# Reading an interface: a minibinder against a Maribacter lipocalin-like protein

The target is a lipocalin-like domain-containing protein from Maribacter, and the sequence here may be just one domain of it.

Target sequence: MKRYALLFLFLVFLASCANDDDFGLESTQFVFSEQKWELTQMSGSVQNSETTGVEMEWQEYYIFSPEGTFVKSRTVGDELVEATGSFEVVEYENDLNHYLELTFETGNELAGNCTGDSKELLMYRSSTMISSLWMACDGPGLDYSLSKN

Starting minibinder, 85 residues: GVPYRVESRQSEVVKVRIVKEEEESGIYEVEMEVLRDIEESETPLIVIKFFDEEGRKVKVFPVNIMQKVNKGQRLRVRIRVPPPR

A model of the two together, with the target as the first chain:
């Protein structure tokens, strides 16, 4: 009886160590990977001022999906135009910035670029802001913020 | 498909590894082990890079962490990686 009680306590101690195997369930959660980026500021189209909110010439957002696709939506007045395509993150030699390169498959009229093709380049300014590089050829300055839900 | 290796540029924020492959769809579950407490307002950008066996980058994917997480928590993200040619 007493000898079995000591052996039983040892086995209970080993079973207590098995509780360490549960940590994965409590610490695991999925990150929502679809991300919406909303146009929050326009510049360069109005002398000496930026516009925000309803004062902007149009409203616009991107949705980036984990499969590597995007939707771009622009509303001018009551007219909505959408574009679709693929995206990738690009890095350039001797440049610490990250860029989003979009390749348009539909809605090419929404591609704001300097190259005249079906591509668009955006630059991460921070973890929550990206900017169009269309301004490099006298396009509007367009700044987008990560939408938090 | 070809086995991939993943890295994150934000190696002070998360440690990344592939934990699941769905071969028919080309979707990978990448686990991010959080290395420090992250407040909801920080919204850090994690750039996850996939490399093939030859060391070529085959996918670079951006993930924002948009929630409060504690050191030691594990987060998962599903990322589609096109099959190699």
């Amino acid at each position: 009886m007493k000898r079995y009680a000591l052996l039983f306590l040892f086995l209970v101690f080993l079973a207590s160590c098995a509780n360490d195997d549960d940590f994965g369930l409590e610490s695991t959660q999925f990150v929502f990977s679809e991300q919406k980026w909303e146009l929050t500021q326009m510049s360069g189209s109005v002398q000496n001022s930026e516009t925000t909110g309803v004062e902007m010439e149009w409203q616009e957002y991107y949705i980036f999906s984990p499969e590597g696709t995007f939707v771009k939506s622009r509303t001018v007045g009551d007219e909505l135009v959408e574009a679709t395509g693929s995206f990738e993150v690009v890095e350039y030699e001797n440049d610490l910035n990250h860029y989003l390169e979009l390749t348009f498959e539909t809605g090419n009229e929404l591609a704001g670029n300097c190259t005249g093709d079906s591509k668009e380049l955006l630059m991460y300014r921070s973890s929550t802001m990206i900017s169009s590089l269309w301004m490099a050829c006298d396009g509007p300055g367009l700044d987008y913020s990560l939408s938090k839900n | 498909g070809v086995p991939y290796r993943v890295e994150s540029r934000q190696s002070e924020v998360v440690k990344v590894r592939i934990v699941k492959e769905e071969e028919e769809s080309g979707i990978y579950e990448v686990e991010m082990e959080v290395l420090r407490d992250i407040e909801e307002s920080e919204t850090p950008l994690i750039v996850i890079k996939f490399f093939d066996e030859e060391g070529r980058k085959v996918k670079v994917f951006p993930v924002n962490i948009m929630q409060k997480v504690n050191k030691g928590q594990r987060l998962r993200v599903r990322i589609r990686v096109p099959p190699p040619r």

The site on the target combines strand residues, including F87, V89, H98, Y124 and L146, with loop residues such as Q29, F30, V31, E91, S127 and K148. Every structure and effect on binding below is a computed estimate, presumably sensible but never measured. Each variant makes one swap in the running best, which at first is the starting design.

## 1. L75Y

Q: Binder L75, on strand 6, rests against target Q29 and V31. What does tyrosine do in its place?

A: The predicted effect is negative, so leucine stays. The variant cannot be placed reliably on the target. A larger, more rigid ring may fit this loop less well than leucine does.

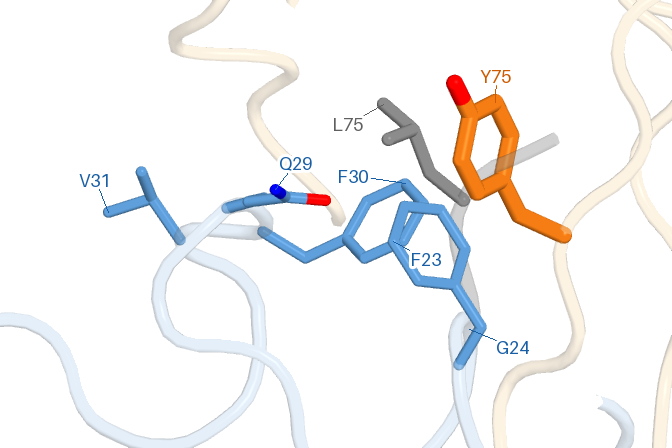
L75Y is shown with the old side chain gray, the new one orange and target residues, including Q29, F30 and V31, blue. These views use one predicted model apiece and draw its polar contacts as dashes; the discussion ignores those that don't recur across predictions.

## 2. N64F

Q: On binder strand 5, N64 hydrogen-bonds to the backbone of target S127 and touches target L146. How does phenylalanine compare?

A: This swap has a strongly negative predicted effect and is dropped. No dependable binding arrangement emerges. Phenylalanine's side chain cannot form the hydrogen bond, and its bulk may add to the problem.

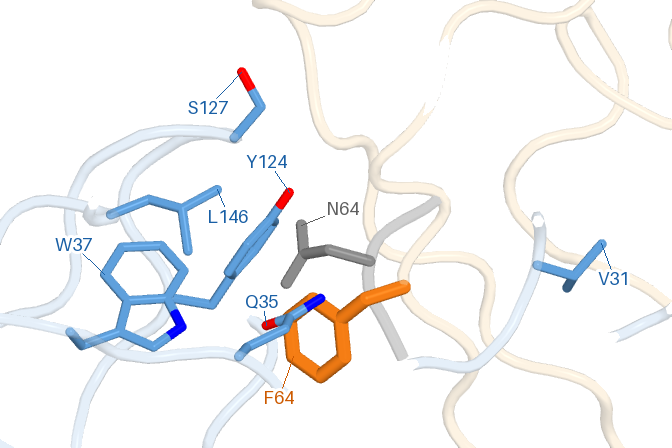
N64F is shown with target Q35, W37, Y124, S127 and L146.

## 3. M66Y

Q: M66, in a binder loop, lies against target L146 and K148. What happens when it becomes tyrosine?

A: The prediction is strongly negative, and methionine remains. The binder's placement becomes uncertain. A flexible, nonpolar chain can probably follow this surface in a way that a stiff ring with a polar tip cannot.

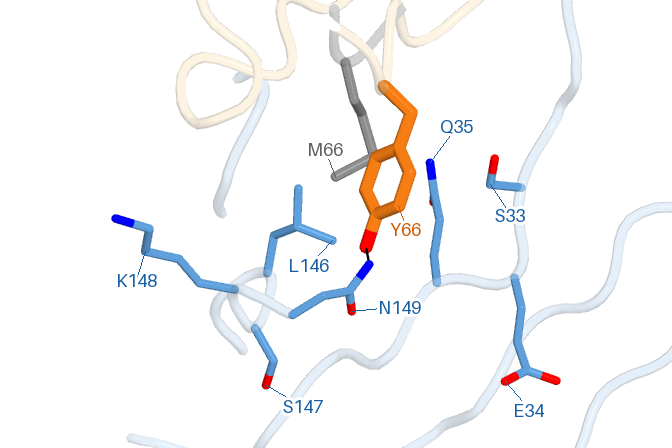
M66Y appears beside target Q35, L146, S147 and K148.

## 4. V47F

Q: Binder V47, on strand 4, touches target H98. What follows from putting phenylalanine here?

A: The predicted effect is large and positive, making this variant the running best. F47 keeps the contact with H98 and also reaches target V89 and Y124. As the binder shifts, its K49 gains a hydrogen bond to target H98 and its Q73 gains one to target Q29, while its F61 leaves target F87. The ring likely fills a largely nonpolar space that valine is too short to occupy.

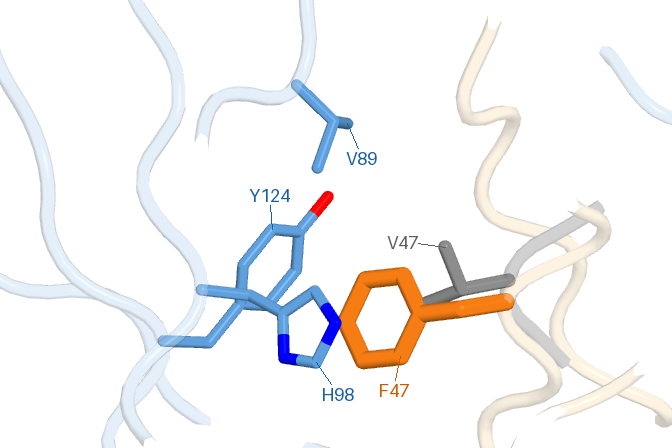
V47F is shown among target V89, H98 and Y124.

## 5. V60M

Q: V60, on binder strand 5, meets target V89. Does a longer methionine change anything?

A: The predicted effect is neutral, so valine stays. M60 touches target E91 and H98 as well as V89, but the binder moves and its K49 loses the hydrogen bond to H98. Reaching more residues need not make a better design.

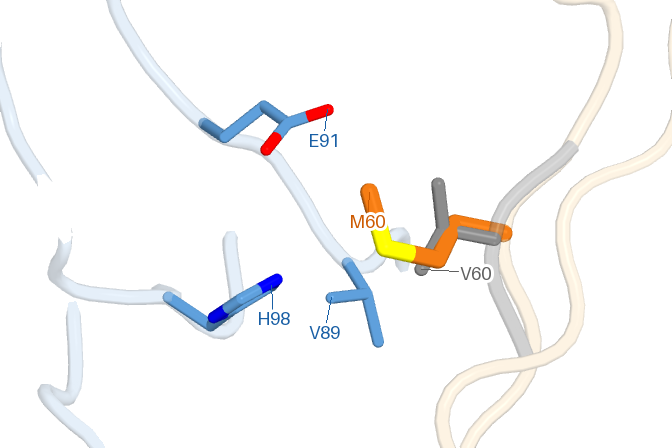
V60M is drawn with target V89, E91 and H98.

## 6. F47W

Q: Binder F47 now sits against target V89, H98 and Y124. How does the larger tryptophan fare?

A: Its predicted effect is negative, and phenylalanine is kept. W47 touches the same residues, but the binder shifts and its Q73 loses the hydrogen bond to target Q29. The double ring may be too big for a space that phenylalanine already fills.

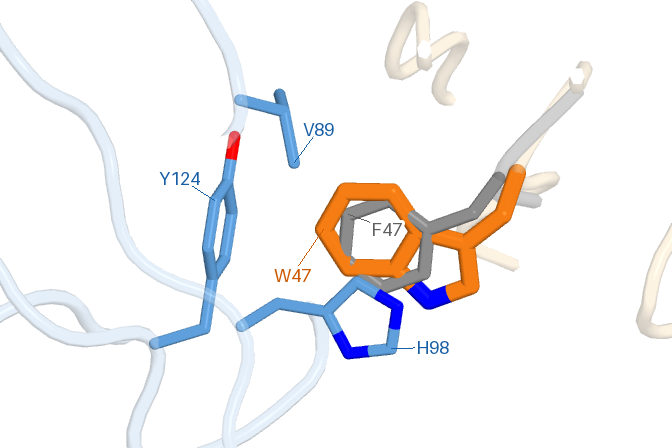
F47W is shown against target V89, H98 and Y124.

## 7. Q67R

Q: Q67, in a binder loop, only grazes target Q29. What does arginine do there?

A: The prediction is essentially unchanged, as is the running best. R67 hydrogen-bonds to Q29, but in the shifted complex binder Q73 loses its bond to that residue, and binder K49 loses its bond to target H98. The gain and losses may cancel.

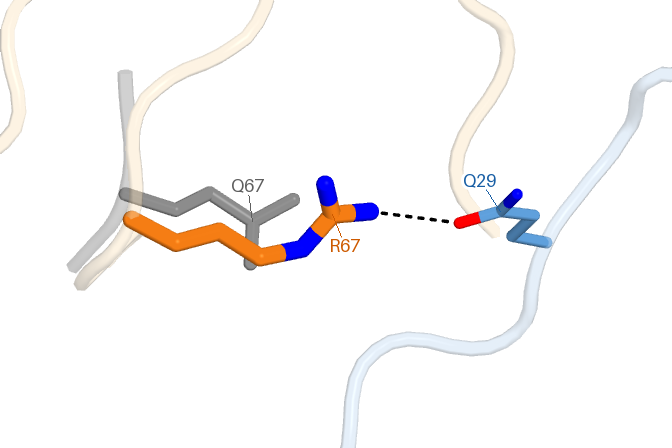
Q67R appears next to target Q29.

## 8. F47Y

Q: Tyrosine adds only a hydroxyl to binder F47, the ring that contacts target V89, H98 and Y124. What is the effect?

A: It is predicted to be strongly negative, so F47 stays. Y47 still meets H98 and Y124 but loses V89, and with the binder repositioned, its K49 no longer bonds to H98. Burying a hydroxyl without a partner is costly, which may push the ring away from nonpolar V89. Alongside valine and tryptophan, this suggests that both size and polarity matter here.

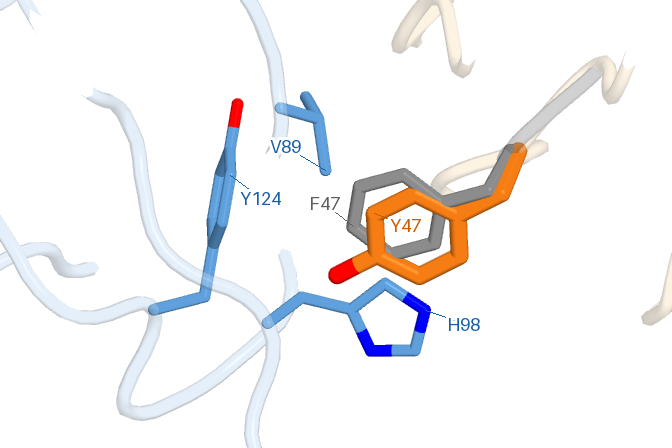
F47Y is drawn among target V89, H98 and Y124.

## 9. E42T

Q: Binder loop residue E42 has only a glancing contact with target S127. Does swapping it for uncharged threonine matter?

A: The predicted effect is neutral, and the swap is not kept. T42 is just as marginal to S127, probably too peripheral to contribute. The binder shifts and its Q73 loses the bond to target Q29, at no evident cost.

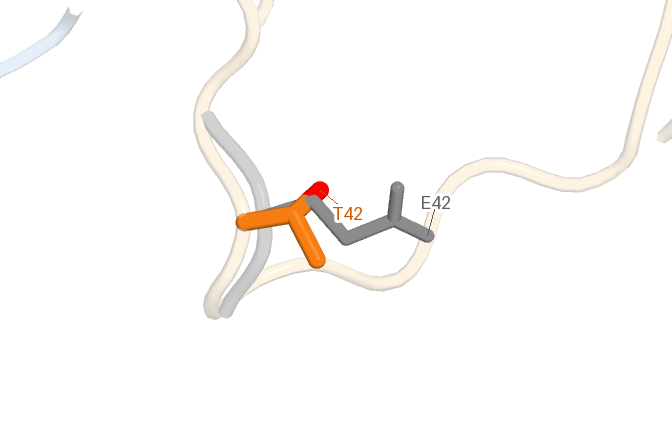
E42T is shown with no target residue close enough to draw.

## 10. K49N

Q: On binder strand 4, K49 forms a salt bridge with target E91 and a hydrogen bond to target H98. What happens with the shorter, uncharged asparagine?

A: A positive predicted effect brings K49N into the running best alongside V47F. N49 makes no lasting target contact, and as the binder moves, its Q73 loses the bond to target Q29. The contacts do not explain the gain. One possibility is that lysine's bonds fail to repay the cost of pinning down a long side chain and stripping water from its charge.

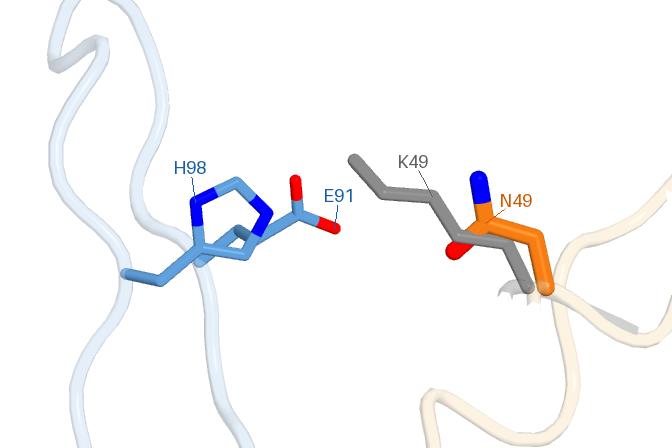
K49N is shown with target E91 and H98.

## 11. G72N

Q: G72, on binder strand 6, just brushes target E26. What does giving it an asparagine side chain do?

A: The effect comes out neutral in the prediction, so glycine remains. Although the binder shifts, N72 finds no steady partner, suggesting that this position lies outside the working interface.

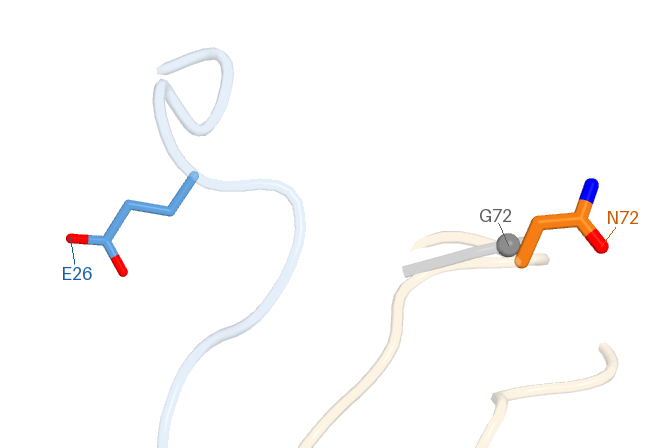
G72N appears near target E26.

## 12. T43K

Q: In the running best, binder loop residue T43 touches target L146. How does lysine compare?

A: There is no clear predicted effect, and threonine stays. The binder adjusts its position, and K43 also touches L146. The carbon chain of lysine may simply stand in for threonine.

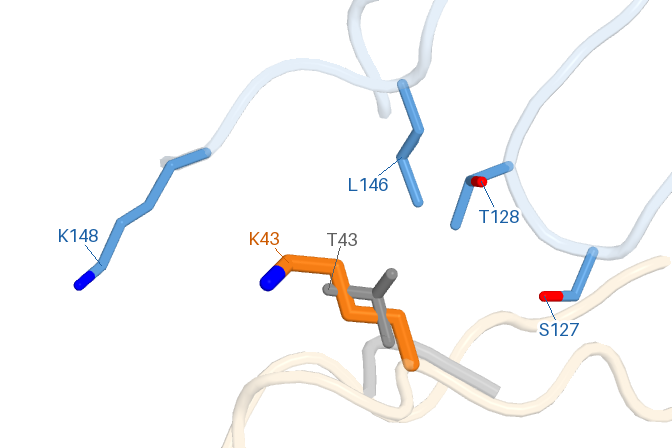
T43K is drawn with target S127, T128, L146 and K148.

## 13. R9E

Q: R9, in a binder loop, leans on target H98. What comes of reversing its charge with glutamate?

A: The predicted effect is positive, and R9E joins the running best. In the shifted complex, E9 hydrogen-bonds to H98, though it also lies near the like charge of target E91. The bond plausibly outweighs the repulsion, which water may soften.

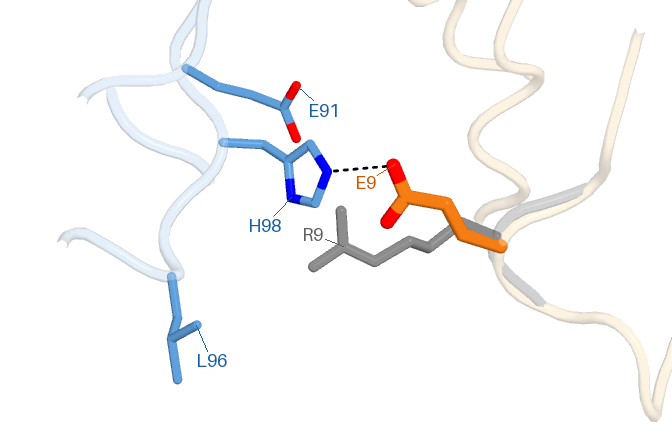
R9E is shown beside target E91, L96 and H98.

## 14. E42D

Q: Binder E42 still only skims target S127. What if aspartate shortens it while keeping the charge?

A: Neutral is the predicted outcome, and glutamate is retained. D42 remains at the fringe of S127. As with threonine, the likely reason is that this loop position hardly engages the target.

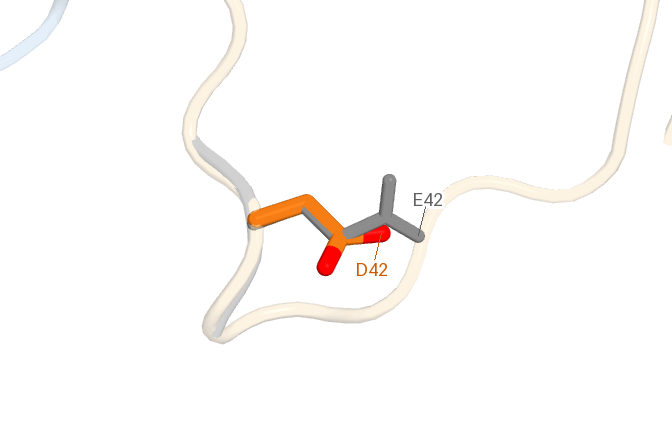
E42D is shown without target residues, as none is near enough to draw.

## 15. L45R

Q: L45, on binder strand 4, nestles against target Y124 and S127. How does arginine fare there?

A: The swap is strongly negative in its predicted effect, so leucine stays. No trustworthy placement of the binder results. Arginine probably forces a long, charged group into a space suited to a compact nonpolar one.

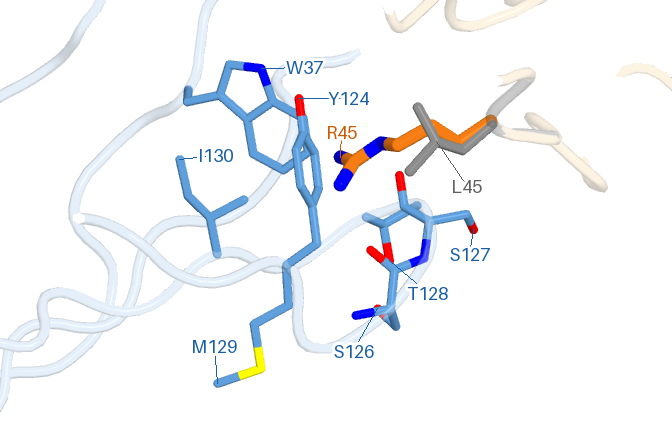
L45R, laid onto the earlier design's pose, is shown with target W37, Y124, S126 and S127.

## 16. M66R

Q: Binder loop residue M66 still contacts target L146 and K148. What does arginine, also flexible but charged, do here?

A: A large negative effect is predicted, and methionine is kept. The complex has no reliable arrangement from which to read contacts. Arginine may be repelled by K148 and be a poor partner for L146. Together with tyrosine, it suggests a need for a side chain that is both slender and nonpolar.

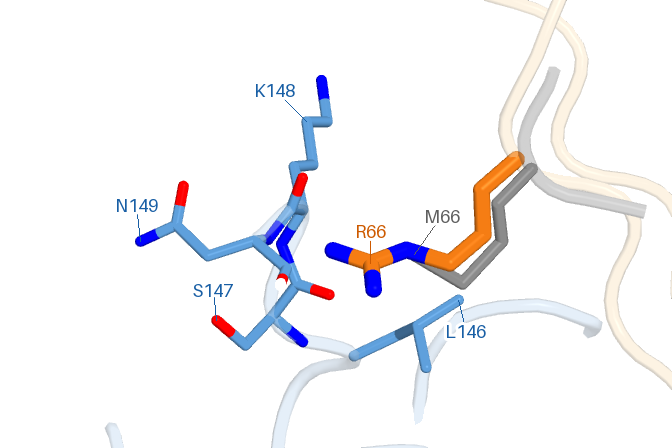
M66R, overlaid on the earlier design's pose, is shown with target L146, S147, K148 and N149.

## What this target wants

The best design overall carries V47F, K49N and R9E. Its predicted binding is far better than that of the start, and its interface is modelled with confidence.

Final sequence: GVPYRVESEQSEVVKVRIVKEEEESGIYEVEMEVLRDIEESETPLIFINFFDEEGRKVKVFPVNIMQKVNKGQRLRVRIRVPPPR

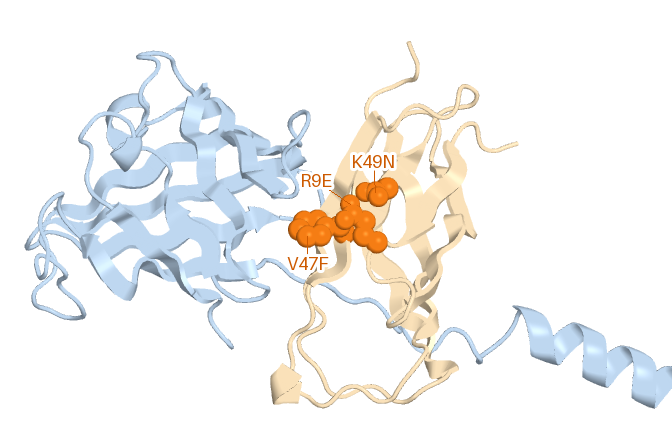
The whole final complex shows the target in pale blue, the binder in pale orange and the side chains that differ from the start as orange spheres.

Above all, the predictions favor a closely fitted nonpolar core. Binder position 47 does best with phenylalanine, against target V89, H98 and Y124, and binder L45 also meets Y124. Binder N64 supplies a small polar group for the backbone of target S127, M66 a flexible nonpolar chain for target L146 and K148, and L75 an aliphatic contact with target V31. Binder P62, against target F87 and V89, and R76, pairing its backbone with target Q29 and V31, also belong to the interface but are untested.

Near target H98 and E91, the predictions prefer glutamate to arginine at binder position 9 and asparagine to lysine at 49, so simple charge matching is a poor guide there. The swaps tried at binder positions 42, 43, 60, 67 and 72 make little difference. The choices they disfavor in the binder are valine, tryptophan or tyrosine at 47, arginine at 45 or 66, phenylalanine at 64, and tyrosine at 66 or 75.